Researcher: The target is a NUDIX hydrolase from Polyangium: MKRFVRVIIRTTQGRFLVLRELSRPWWNFPGGKVERDESPIEAARRELMEEVGLDVEPAELELIDHGVFDVRGVAWEGFFYFAHHVRGEAKPREGEDVVSLSWSTLEELSSLASLPGLLEDVARLVQTRGPSTRQR

The starting binder is this nanobody, numbered sequentially: QVQLVETGGGLVQAGGSLRLSCAASGNISGMNVRGWFRQAPGKQRELVAAIRTSGRTGYADSVKGRFTISRDNTKGSVYLQMNSLKPEDTAVYYCAAFNKWLSSEGDDYWGRGTQVTVSS

Computed backbone of the complex, before any changes:
């Protein structure tokens, strides 16, 4: 079964880290496909560093949602993590397909740019949690 | 094998209306977003409207109030009602189906497109 991860980070002001990739006209959480011989937690750490330059300890990743999808006849398993603490400054990484980053509120996530409120559904799941902490 | 097929394109006078349809042959149950994109000559393809399986919709600013996306949950068909058409709406319109969390175009389904031409 193929697997993917998404990582949710929220500020004290209720803003979520989202990115836009060259291949998509909408915003998404940092993340991507889990590689062969890689755990979902390892993939979450790798994708966060590769796409936005943030580091996270495995113990700071909480699995908050999990699902299975049939995508083009292949079963995919999705892992959605909330990051309780991250280190570094978020910015697009050279050589990646990420074209921009944004710290977006739930209201901004409900627009077409966040693609039919997709990010809003997951962001709502974390709304009752405290903010992610960041060490620069 | 899944195919998406657009119908309903054509030539229309400015101010007129068209209704596009997108039929799916095969199983797309894992594709939780259906969308309409358009591409004018010499321009990049852009998202026009999208609808989730929950029924929630979103629109590009340039078409809000004029276009309506809808879905027939029974047939899995998706529609784009286009009203108050303008010459700048002239493009090839594509329907697509995707999983909202996957970012590779190789994981998506795309139709072949239907031409919409709006004359002044």
């Amino acid at each position: 079964m193929k697997r993917f991860v998404r990582v949710i980070i929220r500020t004290t002001q209720g803003r979520f880290l989202v990115l836009r990739e060259l291949s998509r006209p909408w915003w998404n959480f940092p993340g991507g496909k889990v590689e062969r011989d890689e755990s979902p937690i390892e993939a979450a750490r790798r994708e966060l560093m590769e796409e936005v330059g943030l580091d996270v300890e495995p113990a700071e990743l909480e699995l908050i949602d999990h699902g299975v999808f049939d995508v083009r006849g292949v079963a995919w398993e999705g892992f959605f993590y909330f990051a309780h603490h991250v280190r570094g400054e978020a910015k697009p990484r050279e050589g990646e397909d990420v074209v921009s980053l944004s710290w977006s509120t739930l209201e901004e996530l409900s627009s077409l740019a966040s693609l039919p409120g997709l990010l809003e559904d997951v962001a709502r799941l974390v709304q009752t949690r405290g903010p992610s902490t960041r060490q620069r | 094998q899944v195919q998406l097929v657009e119908t309903g394109g054509g030539l229309v006078q400015a101010g007129g209306s068209l209704r596009l349809s997108c039929a799916a042959s095969g199983n797309i149950s894992g594709m939780n977003v259906r969308g309409w994109f358009r591409q004018a000559p010499g321009k990049q393809r852009e998202l026009v409207a999208a609808i989730r399986t929950s029924g929630r919709t979103g629109y590009a600013d340039s078409v809000k109030g004029r276009f309506t996306i809808s879905r027939d949950n029974t047939k899995g068909s998706v529609y784009l009602q286009m009203n108050s058409l303008k010459p700048e709406d002239t493009a090839v319109y594509y329907c697509a189906a995707f999983n909202k969390w996957l970012s590779s175009e190789g994981d998506d389904y795309w139709g072949r497109g239907t031409q919409v031409t709006v004359s002044s």

Modeller: All the structures and binding outcomes discussed here are computed, not measured.

Researcher: The first design changes the binder's methionine 31 to asparagine in CDR1 and aspartate 107 to glycine in CDR3. Met31 rests against target Val71, and Asp107 forms a salt bridge with target Lys33. Does this weaken the interaction?

Modeller: Yes, the predicted interaction is much weaker, so the starting design remains the parent. No reliable pose emerges. Losing the hydrophobic contact, the charge pair or both could be responsible.

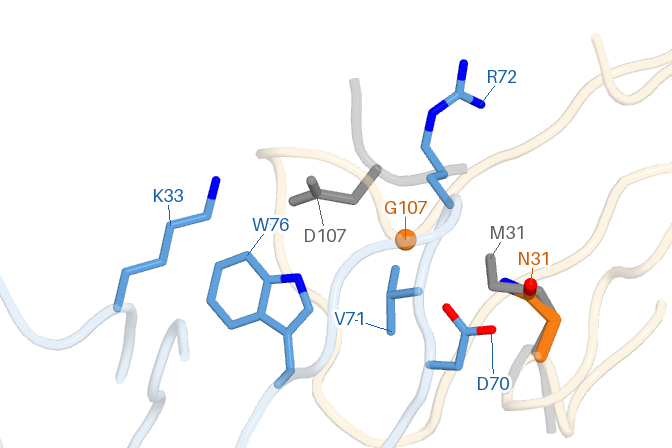
Methionine 31 to asparagine and aspartate 107 to glycine, overlaid on the parent's pose near target Val71 and Lys33, with old side chains gray, new ones orange and target residues blue. Each close-up shows one of several predicted models, with close polar atoms joined by dashes; some don't hold up in repeat predictions, and the text doesn't count them.

Researcher: Next come glycine 30 to tyrosine and arginine 56 to tyrosine. Gly30 shares a backbone hydrogen bond with target Asp70, while Arg56, in CDR2, touches target Pro116 and pairs with Glu120 and Asp121. Where does this design stand?

Modeller: Far behind the parent in predicted binding, with no dependable pose. Tyrosine cannot replace arginine's charge beside that acidic helix and may crowd position 30, but the effects cannot be separated.

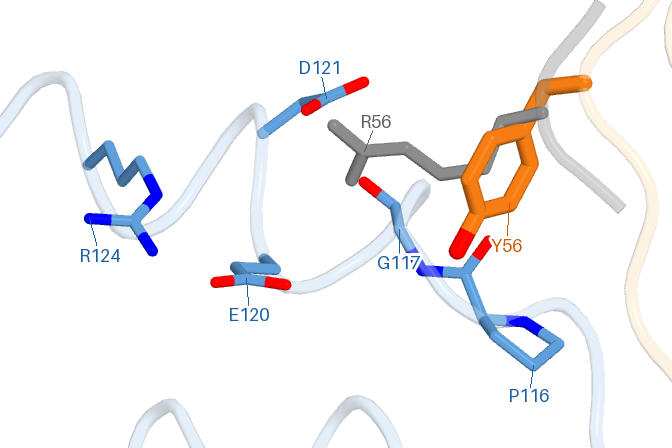
Arginine 56 to tyrosine, near target Pro116, Glu120 and Asp121.

Researcher: Ser103 in CDR3 only grazes target Arg6, Glu21, Ser23 and Arg24. With serine 103 to threonine, does binding go down?

Modeller: Yes, predicted binding goes down. Thr103 makes a backbone hydrogen bond to target Arg24, but binder Leu47 loses contact with target Leu112. The branched side chain may shift how the binder sits.

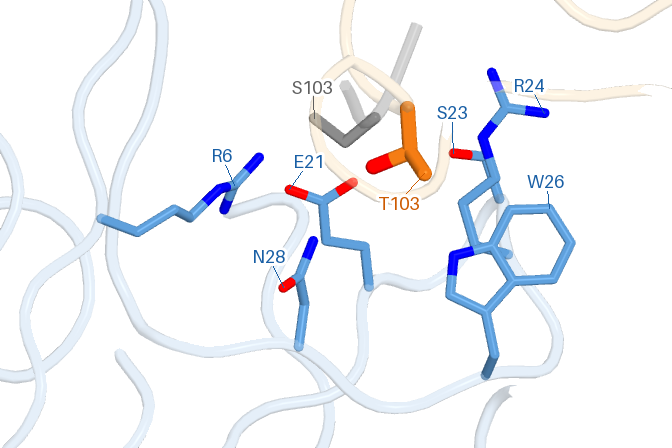
Serine 103 to threonine, among target Arg6, Glu21, Ser23 and Arg24.

Researcher: Characterise phenylalanine 98 to isoleucine together with serine 103 to aspartate. Phe98, also in CDR3, lies against target Trp26 and Leu115, and Ser103 has only those glancing contacts.

Modeller: Predicted binding improves, and this becomes the parent. Ile98 keeps the Trp26 contact. Asp103 leans on target Arg24 and hydrogen-bonds to Trp26, despite the nearby negative charge of Glu21, and binder Lys100 settles against target Asn28. Either substitution could supply the gain.

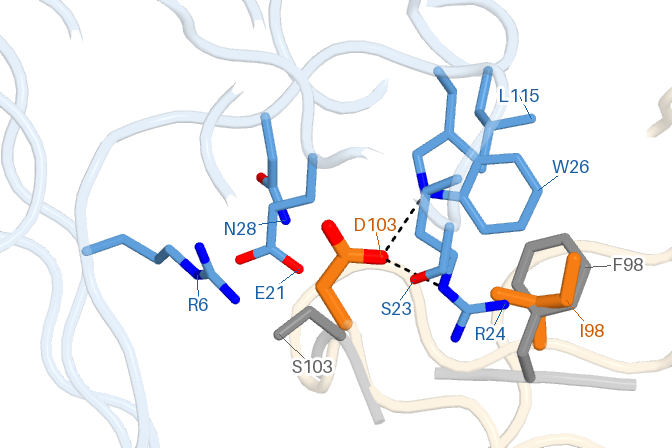
Phenylalanine 98 to isoleucine and serine 103 to aspartate, with target Glu21, Arg24, Trp26 and Leu115.

Researcher: Binder Gly30 now just brushes target Asp70 and Val71. Does glycine 30 to valine hold the target more firmly?

Modeller: No, much less firmly in the prediction, although valine nestles against target Phe69, Asp70 and Val71. Those contacts do not explain the loss. Perhaps the loop needs glycine's backbone freedom, which would also fit the earlier tyrosine result.

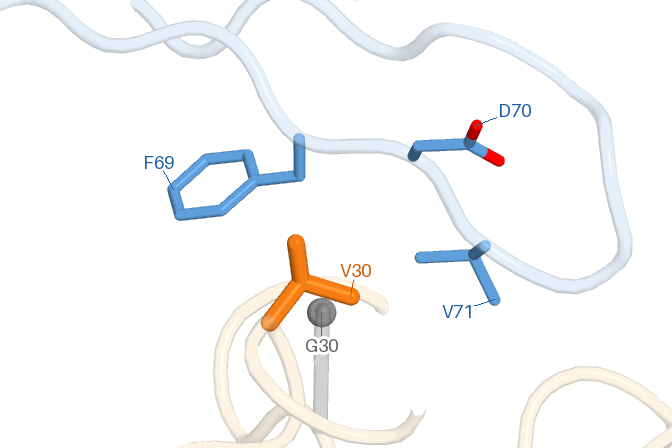
Glycine 30 to valine, beside target Phe69, Asp70 and Val71.

Researcher: Binder Tyr59 hardly reaches target Leu112, and binder Tyr109 lies against target Arg72. Does combining tyrosine 59 to phenylalanine with tyrosine 109 to arginine weaken the interaction?

Modeller: No, the modelled interaction is essentially unaffected, and the parent stays. Phe59 remains peripheral, and Arg109 brings a like charge near Arg72. Solvent may screen that repulsion.

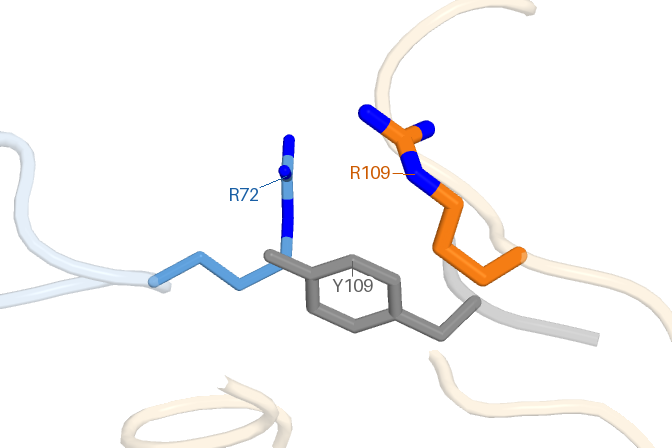
Tyrosine 109 to arginine, beside target Arg72.

Researcher: In CDR3, Asn99 touches target Val71. Lys100 contacts target Trp26, Asn28, Leu115, Leu118 and Leu119, with hydrogen bonds to Asn28 and the Trp27 backbone. Where does asparagine 99 to isoleucine plus lysine 100 to histidine stand?

Modeller: Behind the parent in computed binding. Ile99 still meets Val71, while His100 keeps only Leu115, Leu118 and the backbone bond to Asn28. Its flat, polar ring may fit poorly, though the isoleucine could also contribute.

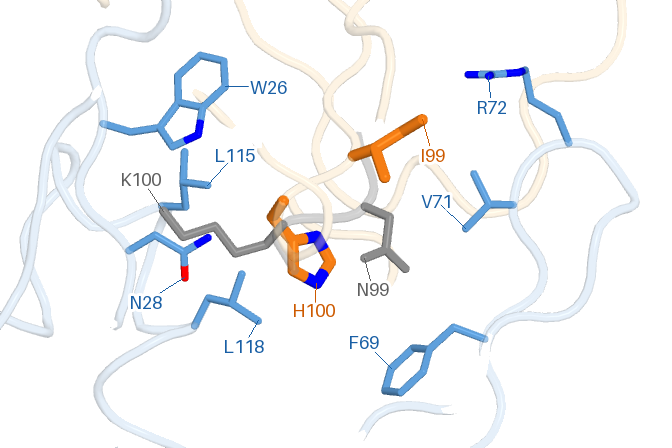
Asparagine 99 to isoleucine and lysine 100 to histidine, with target Asn28, Val71, Leu115 and Leu118.

Researcher: Binder Asp103 engages target Arg24 and Trp26, and binder Tyr109 meets target Arg72. After aspartate 103 to leucine and tyrosine 109 to phenylalanine, does binding go down?

Modeller: Yes, it is predicted to fall sharply, leaving no trustworthy pose. Since position 109 appears to tolerate arginine, a greasy leucine amid charged target residues is the likelier cause, though it is not isolated here.

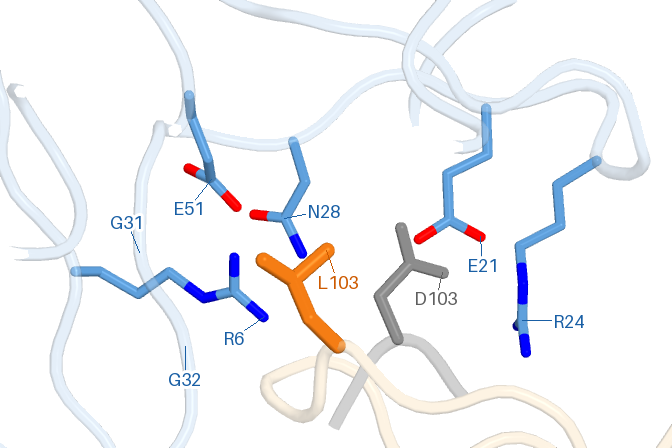
Aspartate 103 to leucine, near target Arg6, Glu21, Arg24 and Glu51.

Researcher: Leu102 in CDR3 sits against target Phe4, Val71 and Trp76. Characterise leucine 102 to tyrosine.

Modeller: Predicted binding is badly impaired. Tyrosine keeps Phe4 and Trp76 but loses Val71. Binder Arg52 and Lys100 also lose contacts while the framework gains some, suggesting that the larger ring pushes the binder out of position.

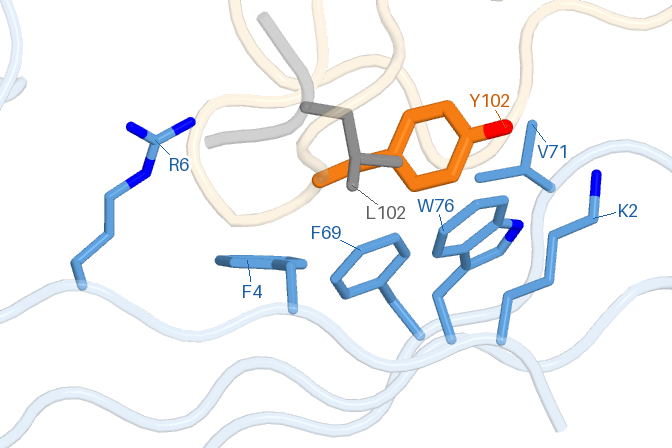
Leucine 102 to tyrosine, with target Phe4, Val71 and Trp76.

Researcher: Ser54 in CDR2 has no lasting contact with the target. Does serine 54 to glycine give a firmer hold?

Modeller: Yes, the predicted hold is firmer, and this becomes the parent. Glycine makes no lasting contact either, and binder Arg52 loses its hydrogen bond to the backbone of target Pro116, so contacts do not explain the gain. Glycine may ease the turn of the loop.

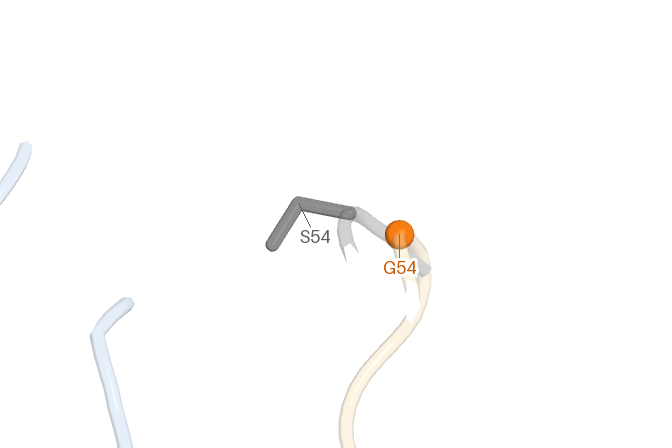
Serine 54 to glycine, with no target residue close enough to draw.

Researcher: Nearby, binder Arg52 bonds to the backbone of target Gly117, touches Leu118 and pairs with Asp121. Does arginine 52 to serine weaken the interaction?

Modeller: No, the predicted interaction is about the same, so the parent is kept. Serine only skims target Pro116, and binder Arg56 loses its salt bridge to target Glu120. New framework contacts, from Gln44 to target Leu22 and Leu47 to target Ser114, may compensate.

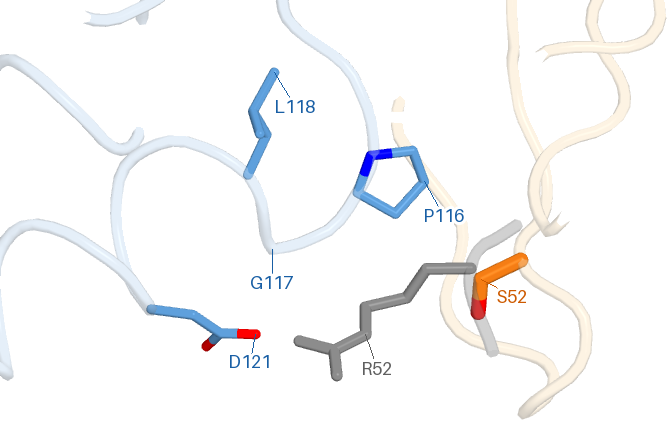
Arginine 52 to serine, near target Pro116, Gly117, Leu118 and Asp121.

Researcher: Binder Ile98 rests on target Trp26. Where does the reversal, isoleucine 98 to phenylalanine, stand?

Modeller: Far behind the parent in modelled binding. Phenylalanine still touches Trp26, and binder Asp103 even gains a salt bridge with target Arg6, so the contacts offer no clear cause. This single substitution does show that isoleucine is favored in this background, perhaps for its more compact shape.

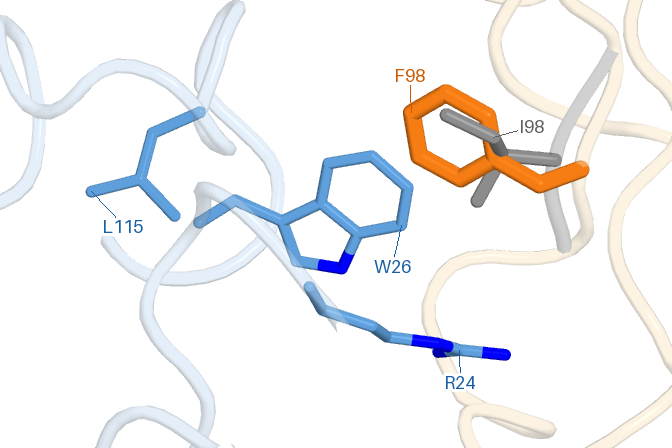
Isoleucine 98 to phenylalanine, with target Arg24, Trp26 and Leu115.

Researcher: At that same contact with target Trp26, does binding go down with isoleucine 98 to proline?

Modeller: Yes, predicted binding drops steeply. Proline touches target Trp26 and Leu115, but contacts rearrange at binder Leu47, Arg52 and Arg56. Being small is apparently not enough: proline lacks a backbone NH and may distort the strand leading into CDR3.

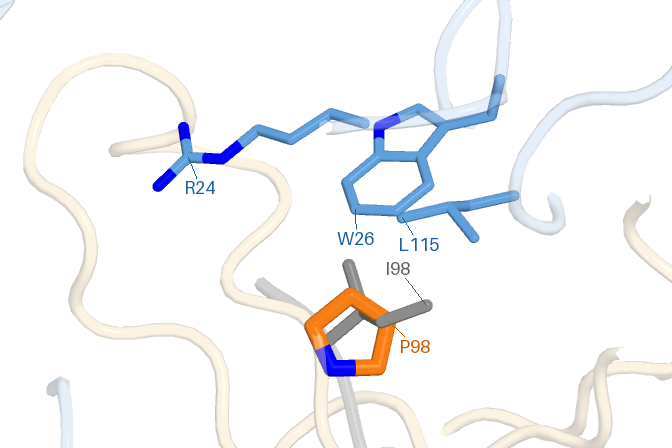
Isoleucine 98 to proline, with target Arg24, Trp26 and Leu115.

Researcher: Binder Lys100 still lies among target Trp26, Asn28, Leu115, Leu118 and Leu119, bonding to Asn28 and the backbones of Trp27 and Ser114. Characterise lysine 100 to proline.

Modeller: Computed binding improves, making this the parent. Proline retains Leu115 and Leu118, and its backbone hydrogen-bonds to target Arg24 and Asn28. Binder Trp110 gains contact with target Pro25, while binder Asp107 loses its salt bridge to target Lys33. Here proline's nonpolar ring may hold the loop in a suitable shape, as lysine and histidine would not.

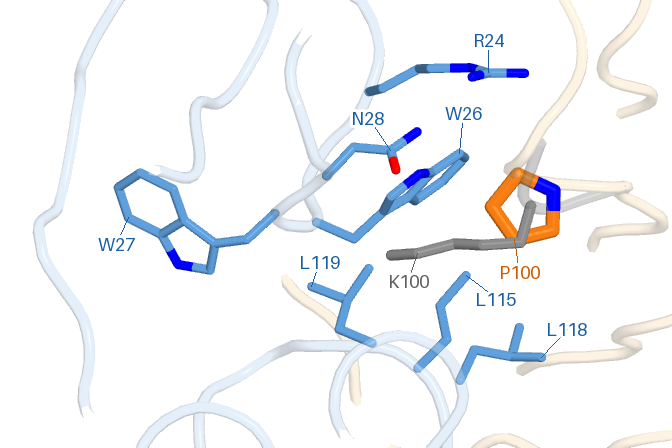
Lysine 100 to proline, among target Arg24, Trp26, Asn28, Leu115 and Leu118.

Researcher: Asn32 in CDR1 makes only faint contact with target Leu118. Does asparagine 32 to lysine leave the target more firmly bound?

Modeller: No, far less firmly in the prediction. Lysine finds no stable partner, and binder Asn27 and Ser29 lose backbone bonds to target Arg72. Despite added contacts elsewhere, the substitution probably unsettles CDR1.

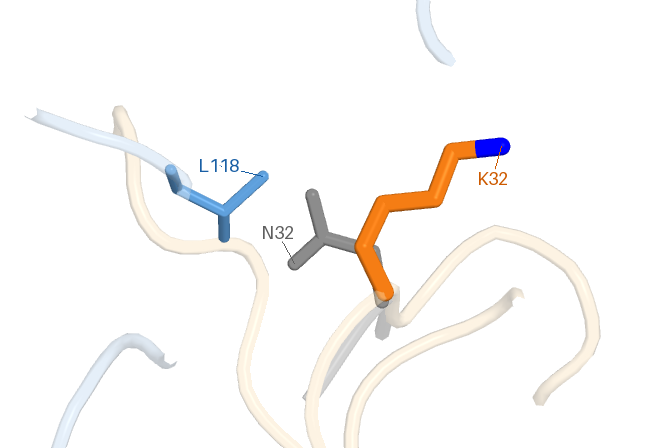
Asparagine 32 to lysine, near target Leu118.

Researcher: Which design is best overall?

Modeller: The one carrying serine 54 to glycine, phenylalanine 98 to isoleucine, lysine 100 to proline and serine 103 to aspartate. It is predicted to bind far better than the start, with a confidently modelled interface.

Its sequence is: QVQLVETGGGLVQAGGSLRLSCAASGNISGMNVRGWFRQAPGKQRELVAAIRTGGRTGYADSVKGRFTISRDNTKGSVYLQMNSLKPEDTAVYYCAAINPWLDSEGDDYWGRGTQVTVSS

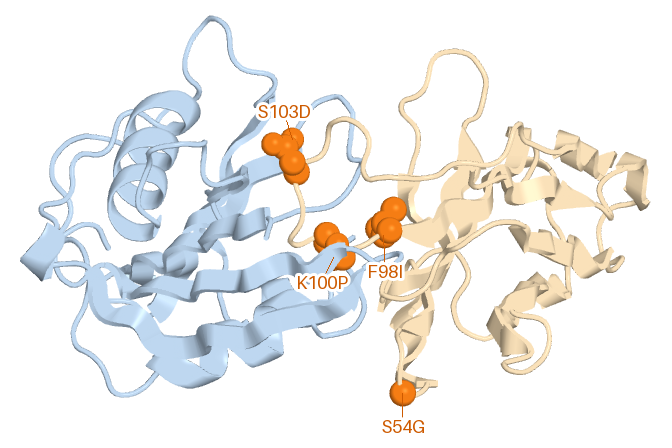
The final complex, with the target pale blue, the binder pale orange and side chains that differ from the start as orange spheres.

Researcher: What does this target want from a binder?

Modeller: The predictions favor a hydrophobic CDR3 core. Binder Trp101, never substituted here, sits among target Phe4, Phe29, Phe80, Leu118, Leu119 and Val122. Around it, compact nonpolar side chains do best: isoleucine at 98, proline at 100 and leucine at 102. Framework Phe37 and Trp110 cover target Pro25 and Trp26.

Polar contacts surround that core. Binder Asp103 and Asp108 engage target Arg24, and CDR1 hydrogen-bonds to target Arg72. Binder Arg52 and Arg56 face the helix bearing target Glu120 and Asp121, though Arg52 appears replaceable.

The predictions also favor glycine at binder positions 30 and 54, probably for loop shape. They argue against aromatic bulk at 98 or 102, proline at 98, lysine at 32, and threonine or probably leucine at 103.